# An antibody Fv against the Herbaspirillum Imm45 family immunity protein

Target (residues written without a prefix): MDSDSHEKSLMSWQKLLTADLEEIAAGSVFRVKAQWPYEEFVDLMLVYLPGENTLHALIVCTGMKAGRVLVKLPLASDCGGRAISKDWIVENWNEWIYPDSLIADVLVTRRYEVSF

Starting Fv (heavy chain H:, light chain L:, each numbered sequentially): VH: QITLKESGPTLVKPTQTLTLTCTFSGFSIAEEDVVFSWIRQPPGKALEWLASIYENDAEANNPSLKSRLTVTKDTSKNQVVLTMTNMDPVDTATYYCARADPVTLFTYVIKVWGQGTLVTVSS VL: DIQMTQSPSSLSTSVGDRVTITCRASQGVSINLAWYQQKPGKAPKLLIYAASKLQSGVASRFSGSGSGTDFTFTISSLQPEDVATYFCQQFYEPPYTFGQGTKLEIK

Here is the predicted structure of the unmutated complex.
Amino acid sequence: MDSDSHEKSLMSWQKLLTADLEEIAAGSVFRVKAQWPYEEFVDLMLVYLPGENTLHALIVCTGMKAGRVLVKLPLASDCGGRAISKDWIVENWNEWIYPDSLIADVLVTRRYEVSF
Amino acid sequence: QITLKESGPTLVKPTQTLTLTCTFSGFSIAEEDVVFSWIRQPPGKALEWLASIYENDAEANNPSLKSRLTVTKDTSKNQVVLTMTNMDPVDTATYYCARADPVTLFTYVIKVWGQGTLVTVSS
Amino acid sequence: DIQMTQSPSSLSTSVGDRVTITCRASQGVSINLAWYQQKPGKAPKLLIYAASKLQSGVASRFSGSGSGTDFTFTISSLQPEDVATYFCQQFYEPPYTFGQGTKLEIK
């Protein structure tokens, strides 16, 4: 697959580790390689979900666990403007999100795109 | 209060099939995001994981025993059932059922154990 | 299969002493490692999960650390009621193997 031609697709996925971002805004989606017995890939959306000692959460968008609130993130993740710190989620991925995944393989996109 | 109770025969003859039932109280096993496991412990020896059944009914079995093990859910009775064929005296052990709860995305830990049932296989 | 090796196999020490038990995995298991306490005739009881997190209702003298292949379980000040056998278990991939156990006694 030619990487240059696919950078113009409707949905632009970047590797989380190398993305030129300092913040990840609510509505952004992470794509994670899951392990058997689950799907090959699972999408997680960052949402603004204020609560006790939390401002953001991840919800599962795809697969058999779709529609669940996976985790409510601690206030330390917040960087204002309904966004989380990229550095925080990279450093805390194993503790909070998915310790079995290779962080280098996690993809992120700003939002899902739709056709009208 | 969540409780797990193993039931079934306590004495089995060699070559017979063992069927153990785990009955859950305090929640419905149709609940999503929990994994059920069977573990055994021969007298005075280490714990040995036998099998797990996931919320999507996928089954993982100990490969050394894979052809002998079946785990099924009976949601109408709130039960998980272990079947183990061709029993041998080396299979004498206390058998436990367990509930594993999620820790992170698709990661689990056993938080609740049954009391265990001793199964003796005598020839 | 991932093999879990505990050290030591048995330990005899005094009330108030610091106890350290190690668990080594033959392959990396990230932080998917739990510690259980088992008293004679009883089912195991979860103490530590995710390598370092204390289970609700468990005394703060128990702790765990490590990731990957090398894990440590510590009792900061041994109490008489801590006489038991301790097991580690990886929950990273099937088969979800246990360590062989460490029998802890008071001399």
């Amino acid at each position: 697959m030619d990487s240059d031609s696919h950078e113009k697709s409707l949905m632009s996925w970047q590797k989380l580790l190398t993305a030129d971002l300092e913040e990840i805004a609510a509505g952004s989606v992470f794509r994670v390689k899951a392990q058997w017995p689950y799907e090959e890939f699972v999408d997680l959306m960052l949402v603004y979900l204020p609560g006790e000692n939390t401002l953001h959460a991840l919800i599962v968008c795809t697969g058999m666990k779709a529609g669940r609130v996976l985790v409510k993130l601690p206030l330390a993740s917040d960087c204002g403007g309904r966004a989380i710190s990229k550095d925080w989620i990279v450093e805390n991925w194993n503790e909070w999100i998915y310790p079995d995944s290779l962080i280098a393989d996690v993809l992120v996109t700003r939002r899902y795109e739709v056709s009208f | 209060q969540i409780t797990l109770k193993e039931s079934g025969p306590t004495l089995v003859k060699p070559t017979q099939t063992l069927t153990l039932t785990c009955t859950f109280s305090g929640f419905s096993i149709a609940e999503e995001d929990v994994v059920f496991s069977w573990i055994r412990q021969p007298p005075g020896k280490a714990l040995e994981w036998l099998a797990s059944i996931y919320e999507n009914d996928a089954e993982a079995n100990n490969p050394s025993l894979k052809s002998r093990l079946t785990v099924t859910k009976d949601t109408s009775k709130n039960q998980v059932v272990l079947t183990m064929t061709n029993m041998d005296p080396v299979d004498t052990a206390t058998y436990y059922c367990a509930r594993a709860d999620p820790v992170t995305l698709f990661t689990y830990v056993i938080k609740v154990w049954g009391q265990g049932t001793l199964v003796t296989v005598s020839s | 299969d991932i093999q879990m090796t505990q050290s030591p196999s048995s330990l005899s020490t005094s009330v108030g002493d610091r106890v350290t038990i190690t668990c080594r995995a033959s392959q990396g298991v990230s932080i998917n490692l739990a510690w259980y306490q088992q008293k004679p005739g009883k089912a195991p009881k979860l103490l530590i999960y995710a390598a370092s997190k204390l289970q609700s209702g468990v005394a703060s003298r128990f702790s765990g650390s490590g990731s990957g292949t090398d894990f440590t379980f510590t009792i900061s000040s041994l109490q008489p009621e801590d006489v038991a056998t301790y097991f580690c278990q990886q929950f990273y991939e099937p088969p979800y193997t246990f360590g062989q156990g460490t029998k802890l006694e008071i001399k």

All structures and binding outcomes here are computed predictions, and none has been measured.

## The heavy-chain loops and neighbouring light-chain residues

The first candidate combines H:A58S, H:L105I and L:S30G. H:A58 rests against W36 and P37, H:L105 against L44, L70 and Y98, and L:S30 hydrogen-bonds to the P99 backbone. If tested, it is expected to fall behind the starting Fv, which remains the working design. No reliable pose emerges, but isoleucine's earlier branch may fit the hydrophobic patch poorly.

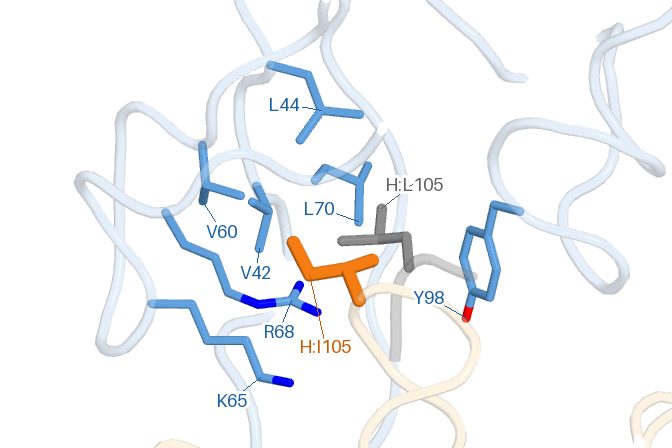
H:L105I near L44, L70 and Y98, with the old side chain gray, the new one orange and target residues blue. Here and below, any dashes link polar atoms that lie close in one sampled model; the description keeps to bonds found in a majority of the models.

Next come H:E32D, H:F106N and H:Y108F. H:E32 has no stable contact, H:F106 lies among Y38, V42, K65 and Y98, and H:Y108 hydrogen-bonds to Y38 and K65. Our screen predicts much weaker binding. The pose is uncertain, though a small amide seems a poor replacement for a ring among greasy side chains.

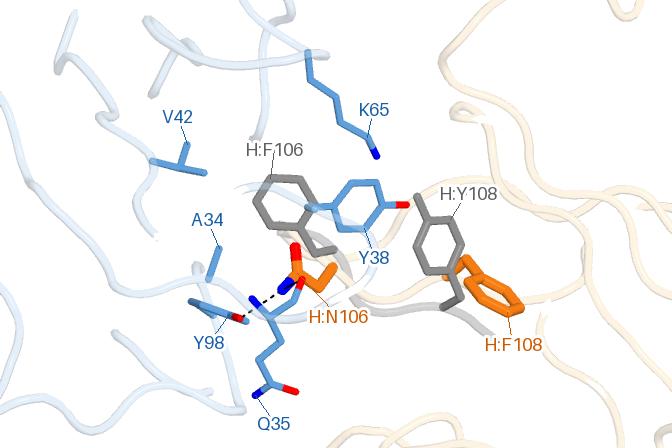
H:F106N and H:Y108F with Y38, V42, K65 and Y98.

H:N56F, H:A58Y and H:L105W introduce aromatic rings. H:N56 bonds to the P37 backbone and touches M64, while H:A58 meets W36 and H:L105 meets L70. After these substitutions, the binder is expected to bind more loosely. It cannot be placed reliably, and the added bulk may crowd the interface.

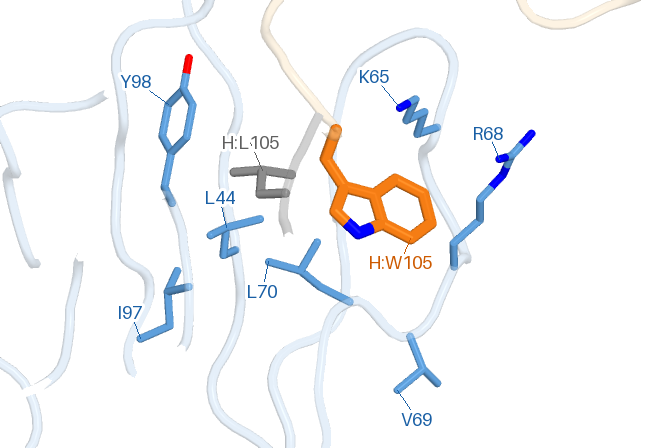
H:L105W with L44, L70 and Y98.

H:E59K, H:F106G and H:T107P change the ring beside Y38 and residues that graze W36 (H:E59) and P99 and D100 (H:T107). If tested, this candidate is predicted to trail the working design by far. Its contacts are unresolved, but glycine probably leaves a cavity and proline may distort CDR-H3.

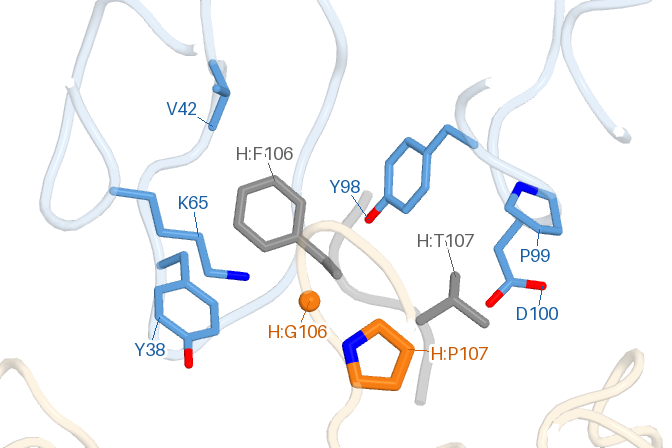
H:F106G and H:T107P with Y38, Y98, P99 and D100.

H:T104I, H:Y108G and L:Y92N alter residues touching P99, the Y38 and K65 pair, and D100, respectively. The computation predicts a large loss of affinity. With no dependable pose, lost aromatic packing is only a possible cause.

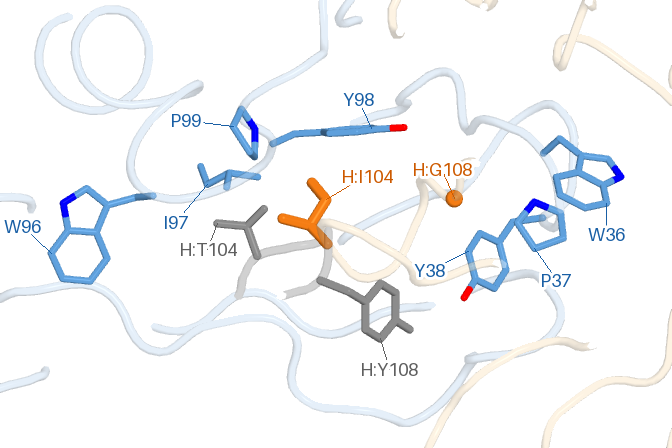
H:T104I and H:Y108G with Y38, Y98 and P99.

Another candidate joins H:Y54P and H:E55I to H:L105I at the hydrophobic patch. H:Y54 leans on P37, while H:E55 hydrogen-bonds to Y38 and forms a salt bridge with K65. After these changes, much looser binding is expected. The geometry is unclear, but isoleucine cannot make glutamate's polar contacts and proline may bend CDR-H2.

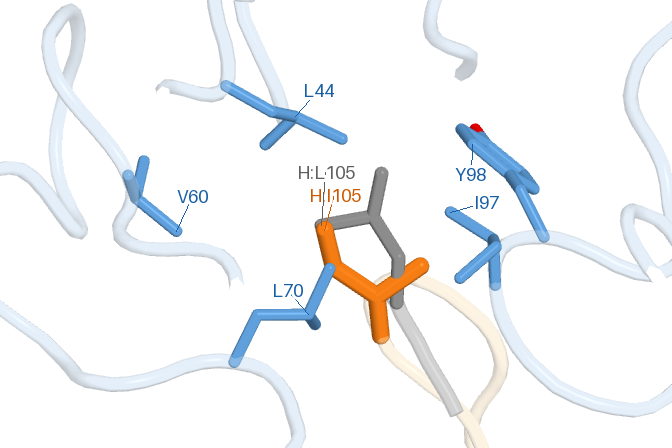
H:L105I with L44, V60, L70 and Y98.

H:P102L, H:Y108F and L:V29I follow. Of the old residues, only H:Y108 steadily engages the target, at Y38 and K65. If tested, the candidate is expected to come out about level, and it is not kept. H:L102 reaches K65, H:F108 loses steady contact, and H:F106 trades K65 for A34. The tyrosine's hydrogen bonds appear dispensable, or else the new packing compensates.

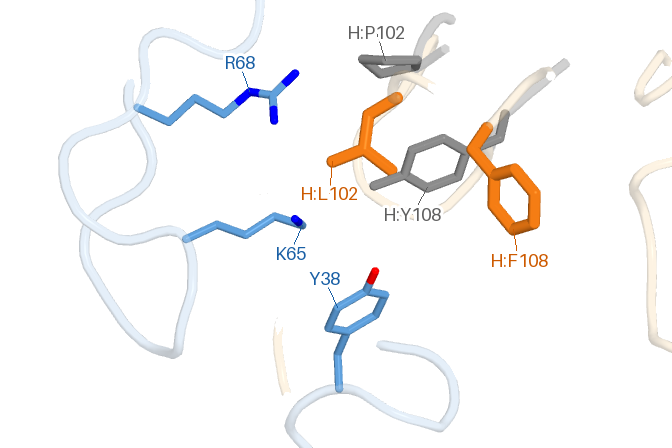
H:Y108F and H:P102L with Y38, K65 and R68.

H:N56L and H:E59A replace the amide bonded to the P37 backbone and a glutamate that brushes W36. Our screen predicts weaker binding. No trustworthy pose results, but leucine's inability to form that hydrogen bond is a plausible reason.

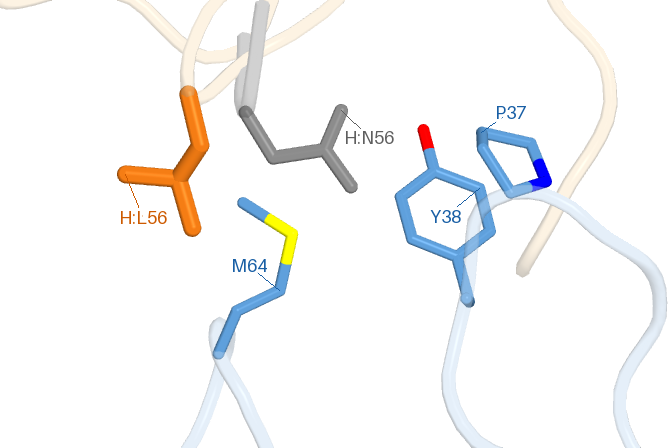
H:N56L, overlaid on the earlier design's pose, with P37, Y38 and M64.

## The polar contacts around Y38, K65 and D100

H:V34L, H:E55D and L:I31L are conservative substitutions. H:V34 makes no lasting contact, H:E55 meets Y38, M64 and K65, and L:I31 touches P99. After them, the binder is predicted to bind tighter, and all three enter the working design. H:D55 keeps Y38 and M64 but loses the salt bridge, L:L31 stays on P99, and H:L34 stays off the target. H:T104 gains a hydrogen bond to D100 and H:L105 reaches V60, although L:S30 loses its packing against P99. The loops may seat better, but no single substitution can be credited.

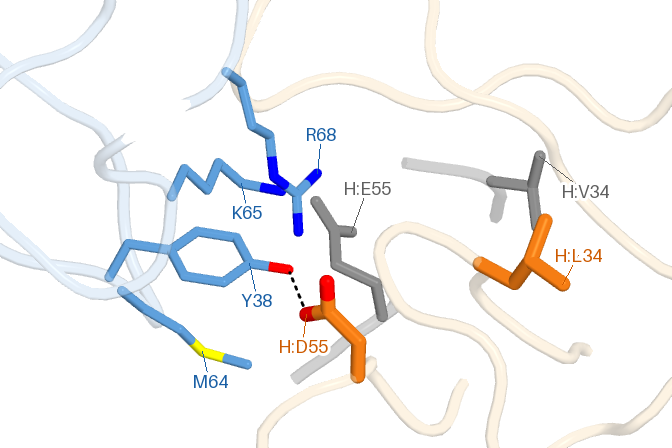
H:E55D and H:V34L with Y38, M64, K65 and R68.

H:E59Q changes a glancing contact with W36, and L:Y92L replaces a ring now lying against Q35 and D100. If tested, the pair is expected to roughly match the working design, which stays unchanged. L:L92 keeps a backbone hydrogen bond to Q35 but loses the ring's packing, which therefore seems to contribute little.

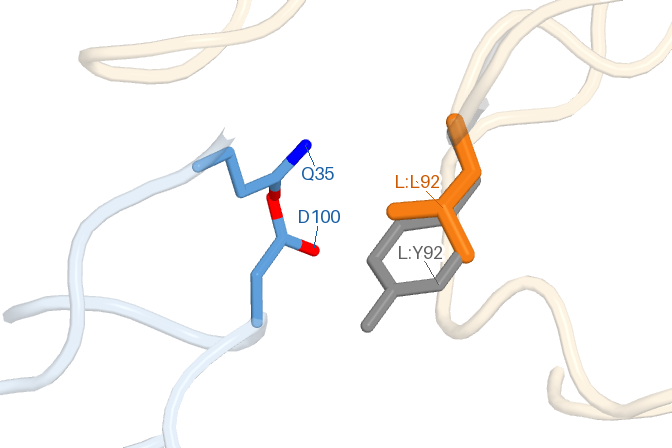
L:Y92L with Q35 and D100.

Next are H:D33T, H:L105D and L:S30G. H:D33 forms salt bridges with K65 and R68, H:L105 now sits among V42, V60, K65, L70 and Y98, and L:S30 bonds to P99 and D100. The screen predicts greatly weakened binding. The pose is unreliable, but removing salt bridges and burying a charge are both likely to be costly.

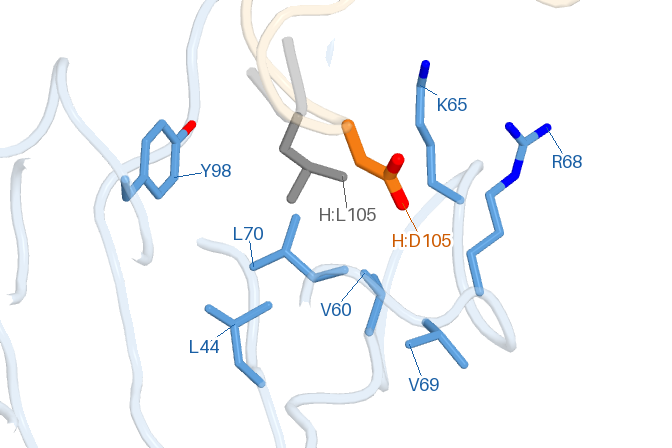
H:L105D with V60, K65, L70 and Y98.

H:N56S shortens the residue bonded to P37, and H:T107V alters one that skims Q35 and D100. After both, the binder is expected to bind far more loosely. H:S56 still touches M64 but loses the P37 bond, H:V107 makes no steady contact, and H:T104 releases D100. Serine is probably too short, and valine may shift CDR-H3.

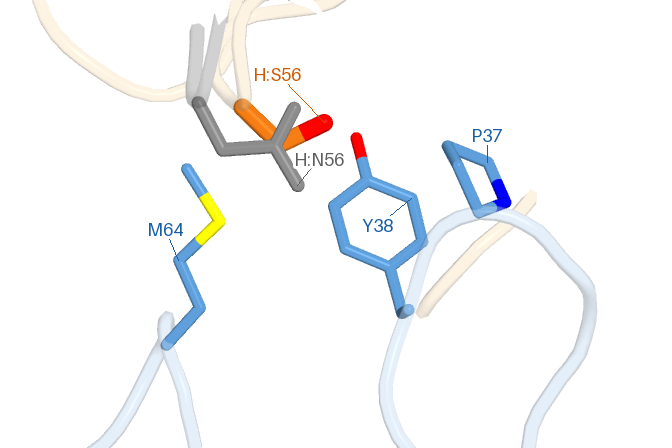
H:N56S with P37, Y38 and M64.

H:E32D, H:F36I and L:N32S come together. H:E32 now forms a salt bridge with R68, H:F36 has no regular target contact, and L:N32 hydrogen-bonds to D100. If tested, this candidate is predicted to finish behind the working design. L:S32 retains its bond, but H:D32 misses R68 and H:T104 loses its D100 bond, which may explain the decline.

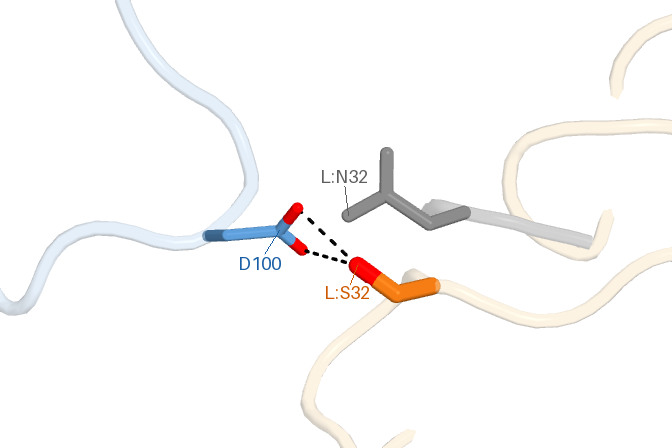
L:N32S with D100.

## CDR-H3 and the surrounding loops

H:D33F, H:L105I and H:Y108W replace the acid paired with K65 and R68, the leucine against V60 and L70, and the ring at Y38. The computation predicts much weaker binding. The new contacts cannot be assigned, though lost charge pairing and poor fit could both contribute.

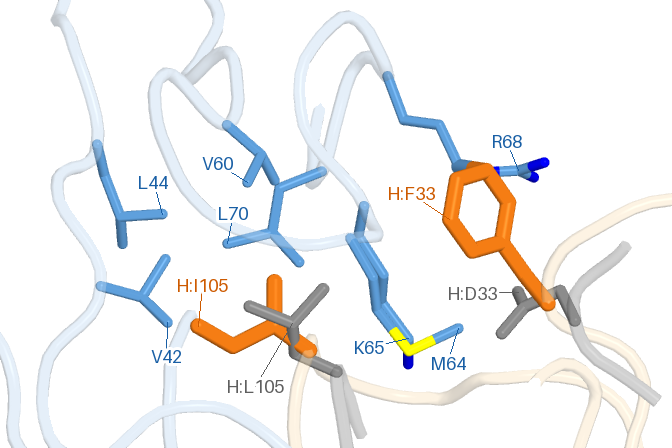
H:L105I and H:D33F with V60, K65, R68 and L70.

H:Y108D replaces the tyrosine at Y38 and K65, and L:P94L a proline just grazing W36. After these substitutions, far looser binding is predicted. No clear pose emerges. Aspartate may give up useful ring packing and add an unwelcome charge where binder acids already gather.

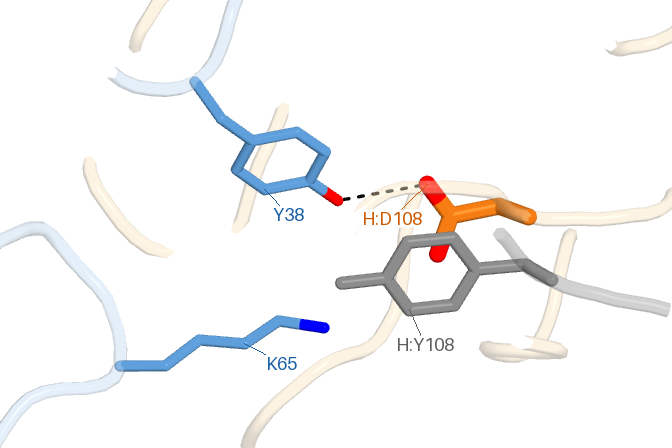
H:Y108D with Y38 and K65.

H:N56M, H:A60F and H:F106T alter the amide at P37, the alanine against W36, and the ring surrounded by A34, Q35, Y38, V42, K65 and Y98. If tested, the candidate is expected to land far behind. Its placement is doubtful, but threonine probably underfills the ring's site and methionine cannot replace the amide's hydrogen bond.

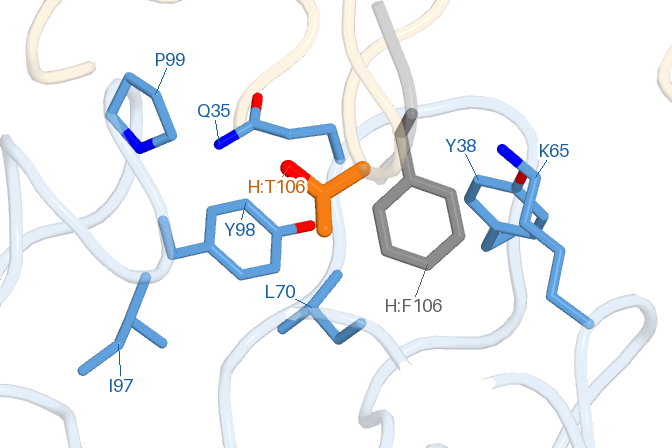
H:F106T with Q35, Y38, K65 and Y98.

H:Y108H and L:S30F both replace hydrogen-bonding residues, H:Y108 at Y38 and K65, and L:S30 at the P99 backbone and D100. Our screen predicts stronger binding, and both join the working design. Those bonds disappear, but H:H108 stays against Y38 and L:F30 spreads across D100, S101 and L102. Broader packing on this target loop may outweigh the lost bonds, although neither substitution is tried alone.

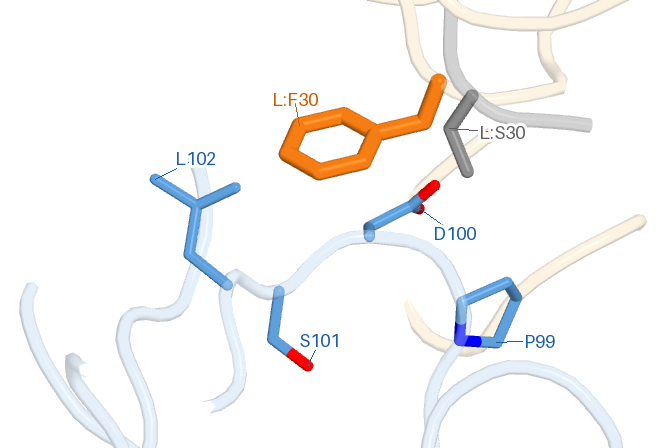
L:S30F with P99, D100, S101 and L102.

## The whole interface

The best design carries H:V34L, H:E55D, H:Y108H, L:S30F and L:I31L. It is predicted to bind far better than the starting Fv, with moderate confidence in the modelled interface.

Final Fv: VH: QITLKESGPTLVKPTQTLTLTCTFSGFSIAEEDLVFSWIRQPPGKALEWLASIYDNDAEANNPSLKSRLTVTKDTSKNQVVLTMTNMDPVDTATYYCARADPVTLFTHVIKVWGQGTLVTVSS VL: DIQMTQSPSSLSTSVGDRVTITCRASQGVFLNLAWYQQKPGKAPKLLIYAASKLQSGVASRFSGSGSGTDFTFTISSLQPEDVATYFCQQFYEPPYTFGQGTKLEIK

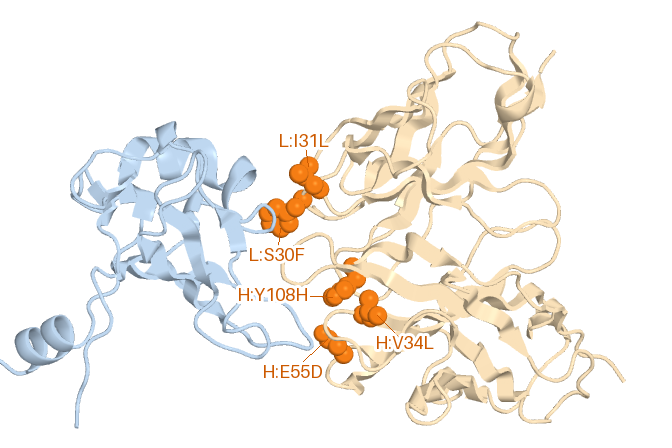
The final complex, with the target pale blue, the binder pale orange and side chains that differ from the start as orange spheres.

The predictions favor a hydrophobic CDR-H3 tip, with H:L105 against V60 and L70 and the H:F106 ring among Y38, V42 and Y98. They also favor an asparagine at H:56 that reaches the P37 backbone. Every candidate altering one of these positions fares worse, though always alongside other substitutions.

Around this core, the favored design places acids at H:33, for K65 and R68, and at H:55, for Y38, while H:T104 and L:N32 hydrogen-bond to D100. Tyrosine, phenylalanine and histidine all appear workable at H:108, suggesting that a modest ring matters more than a hydroxyl. A phenylalanine at L:30, introduced together with H:H108, covers D100 to L102, and L:92 seems to tolerate leucine.

The predictions argue against candidates that put charge, extra bulk or early branching at H:105, shrink H:106, remove the ring at H:108, or give up the H:33 acid or the H:56 amide.